# Designing a Minibinder for an AbiEii Toxin

The target is the nucleotidyl transferase AbiEii toxin, Type IV TA system, from Cytophagales; the sequence shown may be one domain of it.

Target sequence: MTLSIPVKPHIKEFFQSVEIFGPEPIAVRRNSRLGELVAATFSQYPLRSEDLEDLEAVDLLEPTHLNLKLTFELQTRLITDGKLLQFGKVLEIFFELYSIAFVKGRMDVYPTMNGAADRFVKVHQISDEHYSADAIRKMVQRSRSASDPFFTKLSVNEKRNVVQLSAKPVQLAA

Starting binder sequence: MLSLYELFRKSDDPKEAEEVVIDEMLGILSDVLKKLNSSSSSSSSSSSGKKIFKELKEALKEFLDV

Computed backbone of the complex, before any changes:
Amino acid sequence: MTLSIPVKPHIKEFFQSVEIFGPEPIAVRRNSRLGELVAATFSQYPLRSEDLEDLEAVDLLEPTHLNLKLTFELQTRLITDGKLLQFGKVLEIFFELYSIAFVKGRMDVYPTMNGAADRFVKVHQISDEHYSADAIRKMVQRSRSASDPFFTKLSVNEKRNVVQLSAKPVQLAA
Amino acid sequence: MLSLYELFRKSDDPKEAEEVVIDEMLGILSDVLKKLNSSSSSSSSSSSGKKIFKELKEALKEFLDV
Repeated sequence: MTLSIPVKPHIKEFFQSVEIFGPEPIAVRRNSRLGELVAATFSQYPLRSEDLEDLEAVDLLEPTHLNLKLTFELQTRLITDGKLLQFGKVLEIFFELYSIAFVKGRMDVYPTMNGAADRFVKVHQISDEHYSADAIRKMVQRSRSASDPFFTKLSVNEKRNVVQLSAKPVQLAA
Repeated sequence: MLSLYELFRKSDDPKEAEEVVIDEMLGILSDVLKKLNSSSSSSSSSSSGKKIFKELKEALKEFLDV
């Protein structure tokens, strides 16, 4: 069966760029990681009202669709608009945290956060009009200052001590 | 288990790390969603701190920063 997942254009571009998924419609096997995620989303468990409110806040002006071809069947009654939007949101969360992992892991190689973000959009063939490298940089910066205790400590609480330590980069070759 | 960003950092080619990172992230998302689905039948009715998307983000963030 085929699922048509409503997504923002940059989400579609990203998943199309991943070689292990192959060409769209993406073939999904039951015993694959993606197949398990599909089965978990389109299950008998209803969306809570709080989750529906979050989905209603999703801004999908002129969405595109990511097409999945399942090698297995889902119960048609479980394939609702709410569940399709939920899966699209899960893919958006995936993209966000995958892009952060890429930039954090490669920023010393390209050799800045800006360079790694630029490389991310090139490698995954993401159009600047859909999602810019600047948007990725802002997203990574937000994760460093707000919720990442490693970067929060380096930038705010340990400024006096970290500045002295960062003058000795050879000591951090672990 | 290495953090997700360490998988990219240690690889000479980010393309080879991509498969491993995607597999791990999809597994984490799937496991969390299954867990939330199971606990919804036995949890309190006003569990606003149990929002699906917040829990998914927090689970992935745990593996970003080891």

Every structure and outcome below is computed, not measured: models generate the interfaces, and scoring them gives the predicted effects on binding.

## Leu29→Arg and Asn37→Asp

What happens when, on the binder's helix 2, Leu29 becomes Arg and Asn37 becomes Asp?

The design is predicted to destabilize the complex severely, so the starting binder remains the working design. Leu29 had rested on the target's Phe94, while Asn37 hydrogen-bonded to Ser43 and the backbone of Ala40 and touched Tyr45. The model of the new interface is too uncertain to read contacts from. A charged Arg in place of Leu beside Phe94 is a plausible cause, though the replacements were made together.

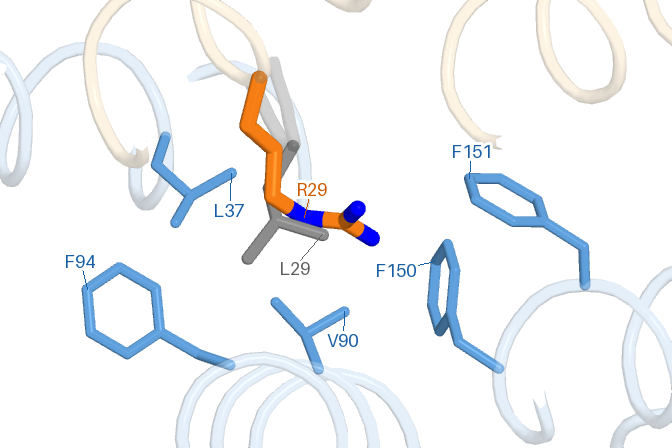
Close-up of Leu29→Arg, with the old side chain in gray, the new one in orange, and the target's Leu37, Val90, Phe94, Phe150 and Phe151 in blue. Here and below, any dashes link polar atoms that lie close in one sampled model; a bond that most other predictions lack is treated as absent in the text.

## Ser11→Asn and Lys57→Arg

Ser11 lies in a loop and Lys57 on helix 3. How does the binder fare with Asn and Arg there?

It is predicted to bind about as well as before, and the working design stays unchanged. Asn11 keeps the backbone hydrogen bond to the target's Arg106. Arg57 keeps Lys57's contact with Ile93 and salt bridge with Glu96, but also comes near the target's Lys89, another positive charge. Preserving the positive charge at 57 probably explains why so little changes.

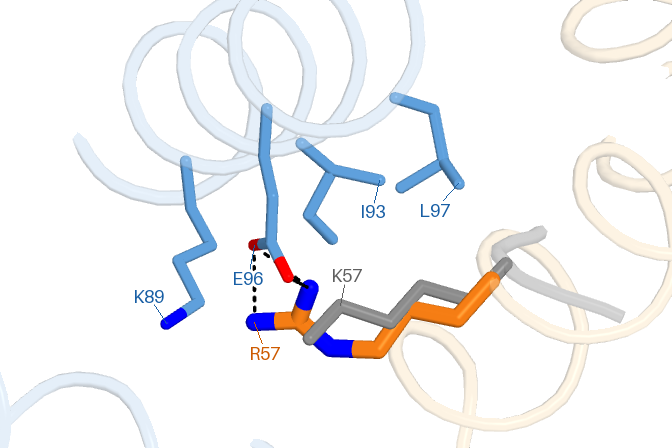
Close-up of Lys57→Arg, with the target's Lys89, Ile93, Glu96 and Leu97.

## Glu18→Asp and Asn37→Tyr

Would a shorter acid at position 18 and an aromatic ring at position 37, both on helix 2, alter binding?

Essentially no change is predicted, and neither replacement is carried forward. Asp18 keeps the hydrogen bond to the target's Tyr98 but loses the one to His124. Tyr37 gives up the hydrogen bonds to Ser43 and the Ala40 backbone, stays against Tyr45, and gains a hydrogen bond to Gln86. These exchanges may roughly balance.

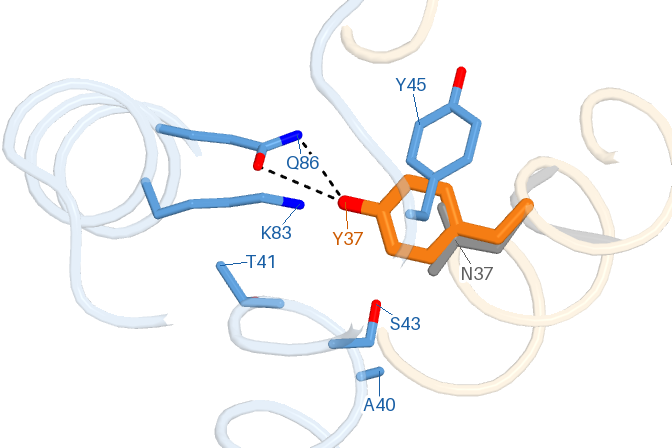
Close-up of Asn37→Tyr, with the target's Ala40, Thr41, Ser43, Tyr45, Lys83 and Gln86.

## Glu18→Tyr and Gly27→Gln

Suppose Glu18 becomes Tyr instead, and Gly27, further along helix 2, becomes Gln. Is the binder stronger or weaker?

It is expected to be a weaker binder, and the working design stands. Tyr18 lies against the target's Tyr98, Val123 and His124, but Glu18's hydrogen bonds to Tyr98 and His124 are gone. Gln27 gains contact and a hydrogen bond with Arg33, where Gly27 had made only marginal contact. One reading is that added aromatic surface at 18 does not make up for the lost acid.

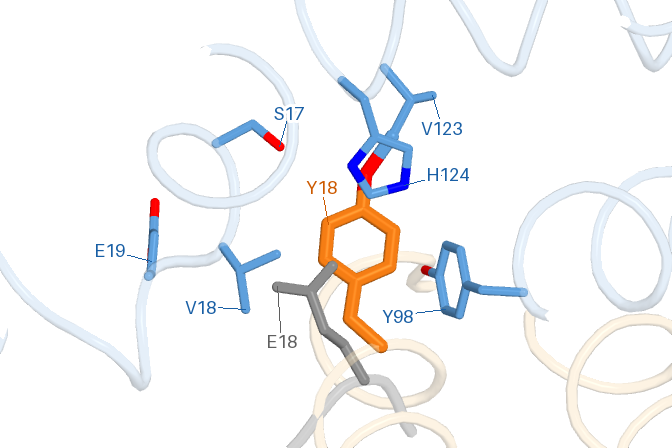
Close-up of Glu18→Tyr, with the target's Ser17, Val18, Glu19, Tyr98, Val123 and His124.

## Leu26→Gln and Asn37→Arg

What do polar Gln at position 26 and charged Arg at position 37 do to helix 2's grip?

They are predicted to impair binding greatly; both are dropped. Gln26 still meets the target's Phe21, Arg33 and Phe94, and hydrogen-bonds to the backbone of Leu34. Arg37 touches Ser43 and Tyr45 but loses Asn37's hydrogen bonds. A polar side chain probably suits the surroundings of Phe21 and Phe94 less well than Leu, although the pair does not show which replacement does the harm.

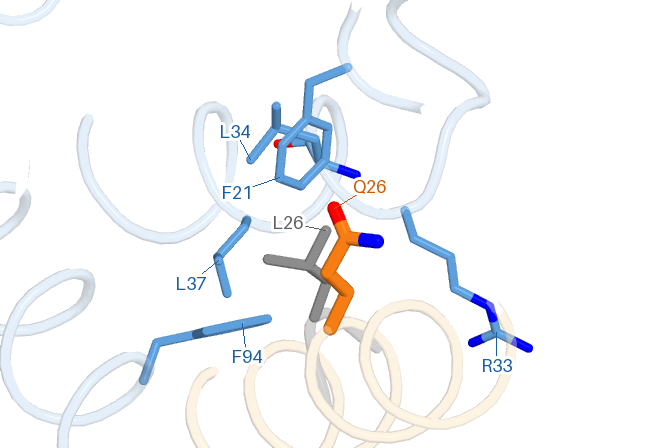
Close-up of Leu26→Gln, with the target's Phe21, Arg33, Leu34, Leu37 and Phe94.

## Arg9→Ile and Leu60→Phe

Can Ile on helix 1 and a larger Phe on helix 3 improve the fit?

The design is predicted to bind worse, so the working design is kept. Yet Ile9 still touches the target's Gly105 and gains a backbone-to-backbone hydrogen bond with it, and Phe60 still rests on Leu97. Elsewhere, the binder's Phe53 loses Asp54 and its Leu64 loses Ala101. The contacts at the replaced positions do not explain the result.

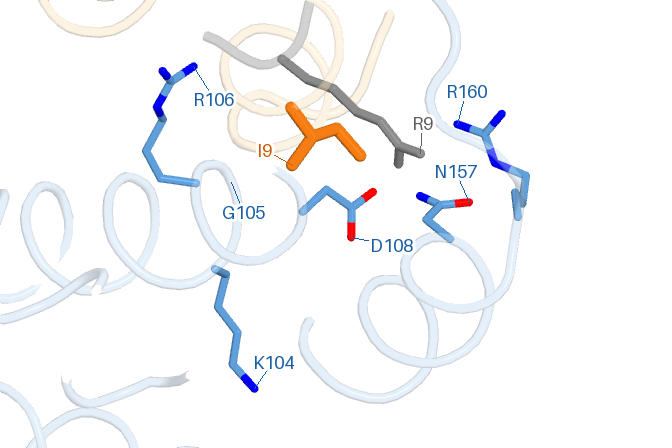
Close-up of Arg9→Ile, with the target's Lys104, Gly105, Arg106, Asp108, Asn157 and Arg160.

## Ser30→Ile and Gly49→Ser

Ser30 is on helix 2 and Gly49 at the start of helix 3. What follows from a hydrophobic Ile and a small polar Ser?

This design is predicted to improve binding, and it becomes the working design. Ile30 keeps Ser30's contacts with the target's Glu36 and Leu37 and adds Arg33. Ser49 meets Asp51 and forms a backbone hydrogen bond to it, while the binder's Ile52 loses its own. Ile's larger hydrophobic surface may help, but the two replacements are not separated.

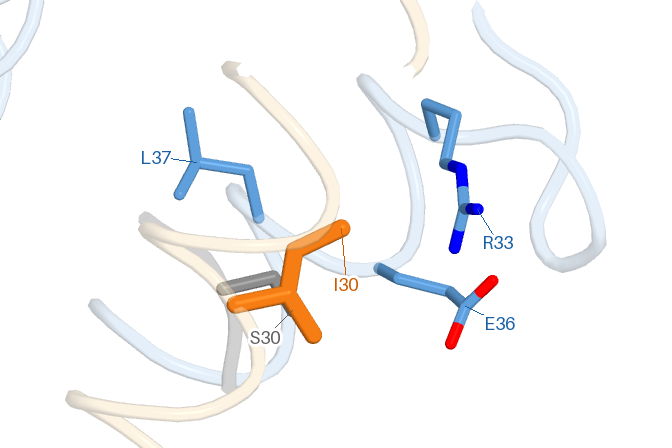
Close-up of Ser30→Ile, with the target's Arg33, Glu36 and Leu37.

## Ile52→Trp and Asp65→Gln

With those changes in place, what if Ile52 on helix 3 becomes Trp and Asp65, in the final loop, becomes Gln?

The complex is predicted to be destabilized, and the working design holds. Trp52 exchanges the target's Leu47 for Asp51, Gln86 and Val90. Gln65 touches Pro149, but being uncharged it cannot keep Asp65's salt bridge with Lys104. Losing that ion pair may contribute, as may the loss of Asn37's hydrogen bond to Ser43.

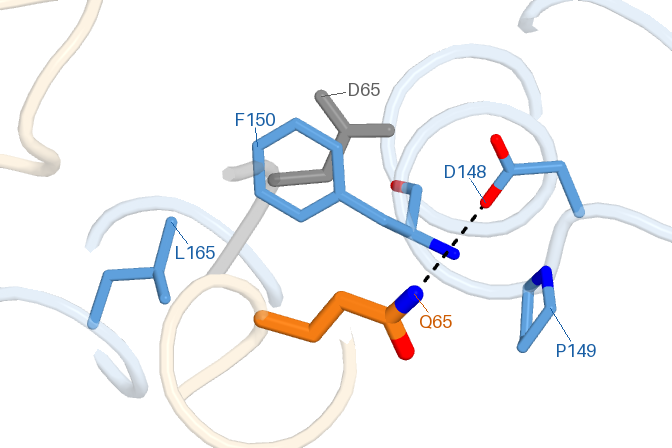
Close-up of Asp65→Gln, the old binder laid onto the new pose, with the target's Asp148, Pro149, Phe150 and Leu165.

## Phe8→Gln and Asp12→Tyr

Phe8 sits on helix 1 and Asp12 in the loop after it. Does the binder tolerate Gln and Tyr?

Hardly: it is expected to be a much weaker binder, and neither replacement is retained. Phe8 had met the target's Tyr98, Ala101, Phe102, Gly105 and Arg106, with a backbone hydrogen bond to Arg106. Gln8 reaches only Phe102 and Gly105. Tyr12, like Asp12, makes only slight contact with Arg106. Polar Gln is likely a poor substitute for an aromatic ring here.

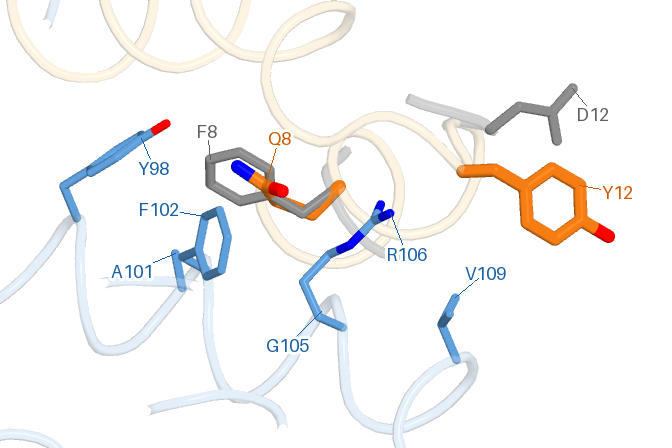
Close-up of Phe8→Gln and Asp12→Tyr, with the target's Tyr98, Ala101, Phe102, Gly105, Arg106 and Val109.

## Phe8→Lys and Phe53→Ile

What if Phe8 becomes Lys, and Phe53 on helix 3 becomes the smaller Ile?

The design is predicted to impair binding, so the working design remains. Lys8 touches only the target's Phe102 and loses the backbone hydrogen bond to Arg106. Ile53 keeps Lys89 and Ile93 but gives up Leu55 and Gln86. A charged chain probably cannot replace Phe8's hydrophobic contacts, though the smaller residue at 53 may share the blame.

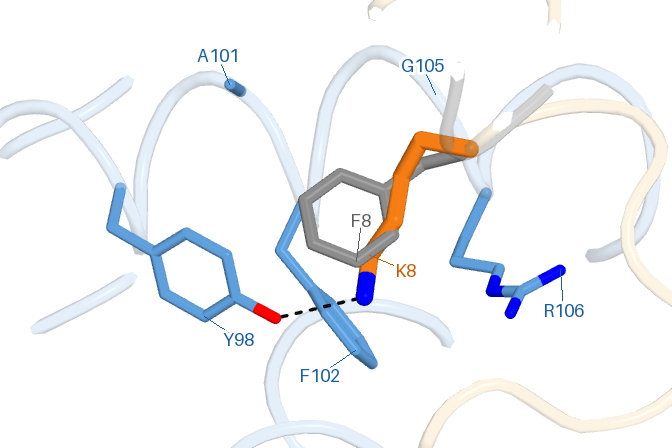
Close-up of Phe8→Lys, with the target's Tyr98, Ala101, Phe102, Gly105 and Arg106.

## Phe8→Trp and Leu64→Val

Would a larger aromatic ring at position 8, alongside a smaller Val at position 64 on helix 3, work?

Binding is predicted to be far worse, and both are set aside. Trp8 still meets the target's Tyr98, Phe102, Gly105 and Arg106, but loses Ala101 and the backbone hydrogen bond to Arg106. Val64 leaves Ile100 and Ala101 for Phe150 and Leu154. Trp's extra size may disturb the fit, but Val64 could matter as much.

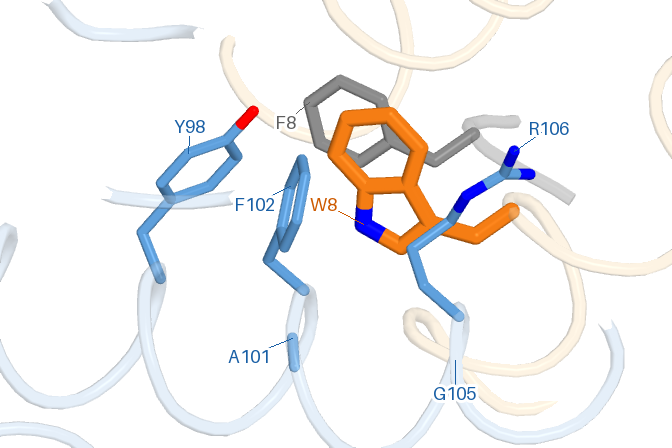
Close-up of Phe8→Trp, with the target's Tyr98, Ala101, Phe102, Gly105 and Arg106.

## Glu19→Leu and Leu36→Ala

How much depends on Glu19 and Leu36, both on helix 2?

Little, it seems: the design is predicted to bind about equally well, and the working design is unchanged. Leu19 touches the target's Ile20 just as Glu19 did. Position 36 has no lasting contact with the target before or after. The unchanged contacts fit the unchanged prediction.

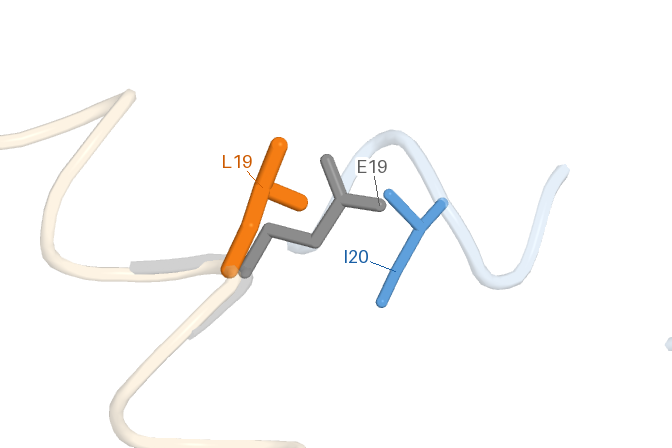
Close-up of Glu19→Leu, with the target's Ile20.

## Tyr5→Lys and Ile22→Val

What comes of swapping Tyr5 on helix 1 for Lys, and Ile22 on helix 2 for the slightly smaller Val?

The result is predicted to bind better and becomes the new working design. Lys5 keeps only the target's Lys104, losing Ala101 and Gly105. Val22 keeps Ile20, Phe94 and Tyr98, exchanging Val18 for Phe21. Nearby, the binder's Lys15 and Glu18 gain hydrogen bonds to the backbones of Ser17 and Glu19. Val22 remains suitably hydrophobic, but the contacts do not clearly explain the gain.

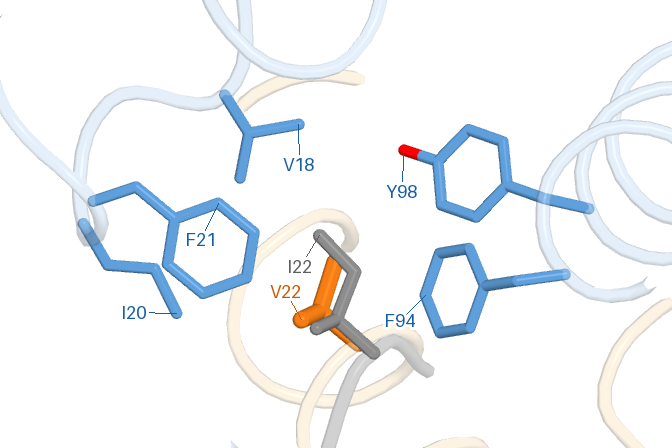
Close-up of Ile22→Val, with the target's Val18, Ile20, Phe21, Phe94 and Tyr98.

## Gly27→Asp and Lys57→Tyr

Could an acid at position 27 on helix 2 and an aromatic ring at position 57 on helix 3 strengthen the working design?

Together they are predicted to destabilize the complex, and neither is adopted. Asp27 gains a salt bridge with the target's Arg33. Tyr57 touches Ile93, Glu96, Leu97 and Pro149 but, lacking a positive charge, loses Lys57's salt bridge with Glu96. That loss may outweigh the new contacts.

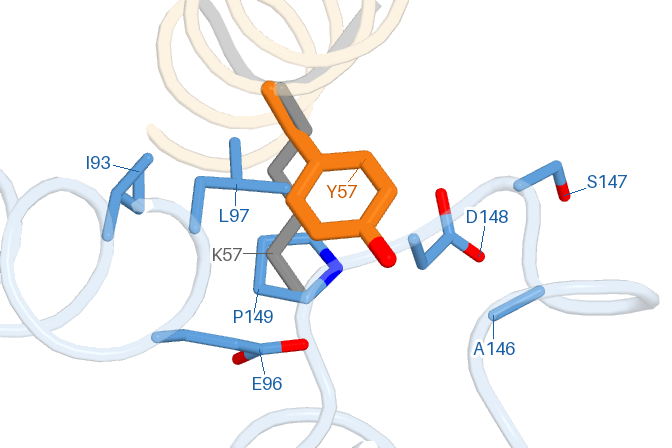
Close-up of Lys57→Tyr, with the target's Ile93, Glu96, Leu97, Ala146, Ser147, Asp148 and Pro149.

## Asp13→Gly and Ser48→Thr

Both Asp13 and Ser48 lie in loops. What is the effect of Gly and Thr?

The design is predicted to bind much worse, leaving the working design in place. Position 13 has no stable target contact either way, and position 48 only grazes the target. The binder's Lys15 and Glu18 do lose their hydrogen bonds to the backbones of Ser17 and Glu19, but the contacts do not show why such small replacements would cause this.

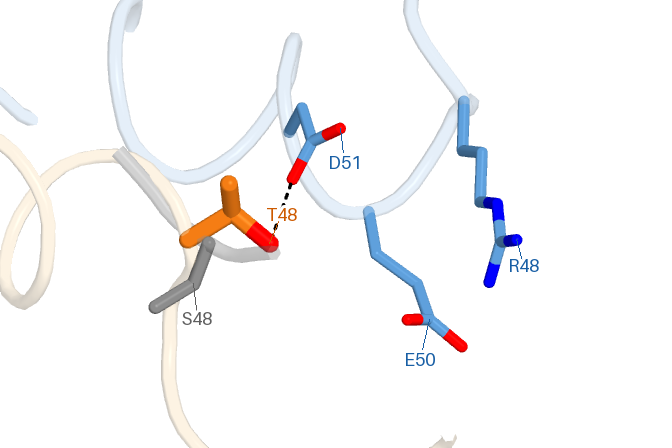
Close-up of Ser48→Thr, with the target's Arg48, Glu50 and Asp51.

## Lys15→Pro and Lys57→Tyr

What if Tyr57 is paired instead with Pro at position 15, near the start of helix 2?

A much weaker binder is expected, and the working design is retained. Lys15 had hydrogen-bonded to the backbone of the target's Ser17 and touched Glu19 and Val123; Pro15 keeps none of this. Tyr57 meets Ile93 and Leu97 but again lacks the salt bridge with Glu96. Pro's side chain cannot hydrogen-bond, which may add to the cost of losing Lys57's charge.

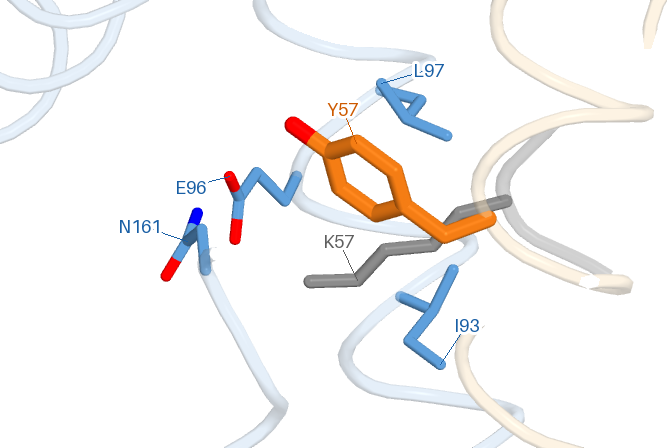
Close-up of Lys57→Tyr, with the target's Ile93, Glu96, Leu97 and Asn161.

## Phe8→Met and Ser48→Thr

Is flexible, hydrophobic Met an adequate stand-in for Phe8 when Ser48 also becomes Thr?

The pair is predicted to impair binding greatly, and the working design stays. Met8 keeps the target's Phe102, Gly105 and Arg106, including the backbone hydrogen bond, but loses Tyr98 and Ala101. Thr48 makes only faint contact with Asp51. Met lacks Phe's aromatic ring, which may matter beside Tyr98, though Thr48's part is unresolved.

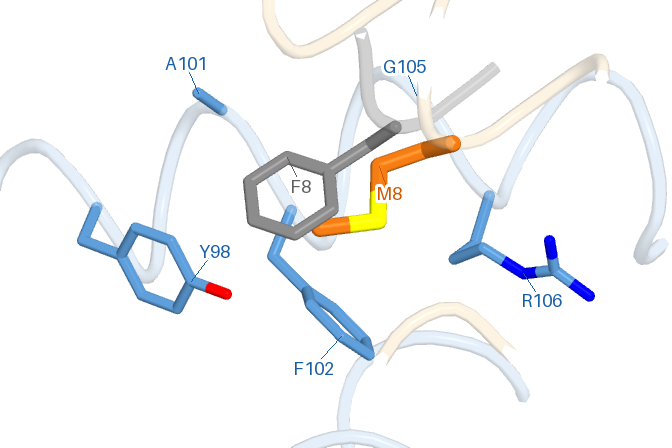
Close-up of Phe8→Met, with the target's Tyr98, Ala101, Phe102, Gly105 and Arg106.

## The best design and what this target wants

The best design carries Tyr5→Lys, Ile22→Val, Ser30→Ile and Gly49→Ser, and is predicted to bind far better than the starting binder.

Best binder sequence: MLSLKELFRKSDDPKEAEEVVVDEMLGILIDVLKKLNSSSSSSSSSSSSKKIFKELKEALKEFLDV

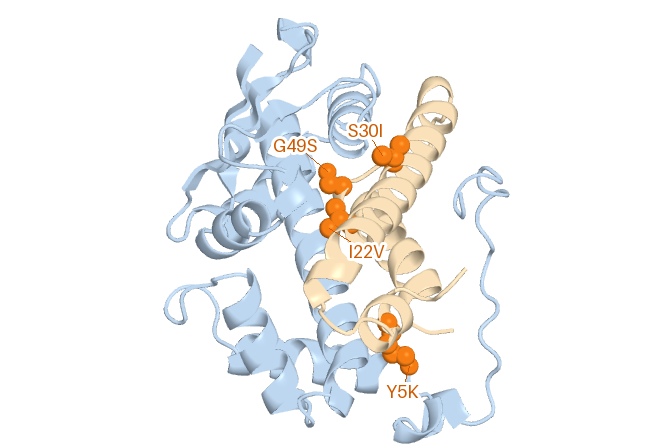
The whole complex, with the target in pale blue, the binder in pale orange, and the side chains that differ from the start as orange spheres.

The predictions favor a hydrophobic face on helix 2: Leu26 and Leu29 near the target's Phe94, Val22 beside Phe21 and Tyr98, and Ile30 against Arg33, Glu36 and Leu37. Polar or charged replacements at 26 and 29 are best avoided, though each was tried only alongside a change at 37. Position 37 itself appears to accept Asn or Tyr.

On helix 1, Phe8 looks like the side chain to keep: Gln, Lys, Trp and Met all appear in weaker designs, always with a second replacement. On helix 3, a positive charge at 57 suits Glu96, and Arg serves about as well as Lys. An acid at 18 seems preferable to Tyr. Asp65 may be worth keeping for its salt bridge with Lys104, and Lys15 for its hydrogen bond to the Ser17 backbone. Thr at 48 appears only in much weaker designs, so caution is sensible there, even though its contacts offer no explanation.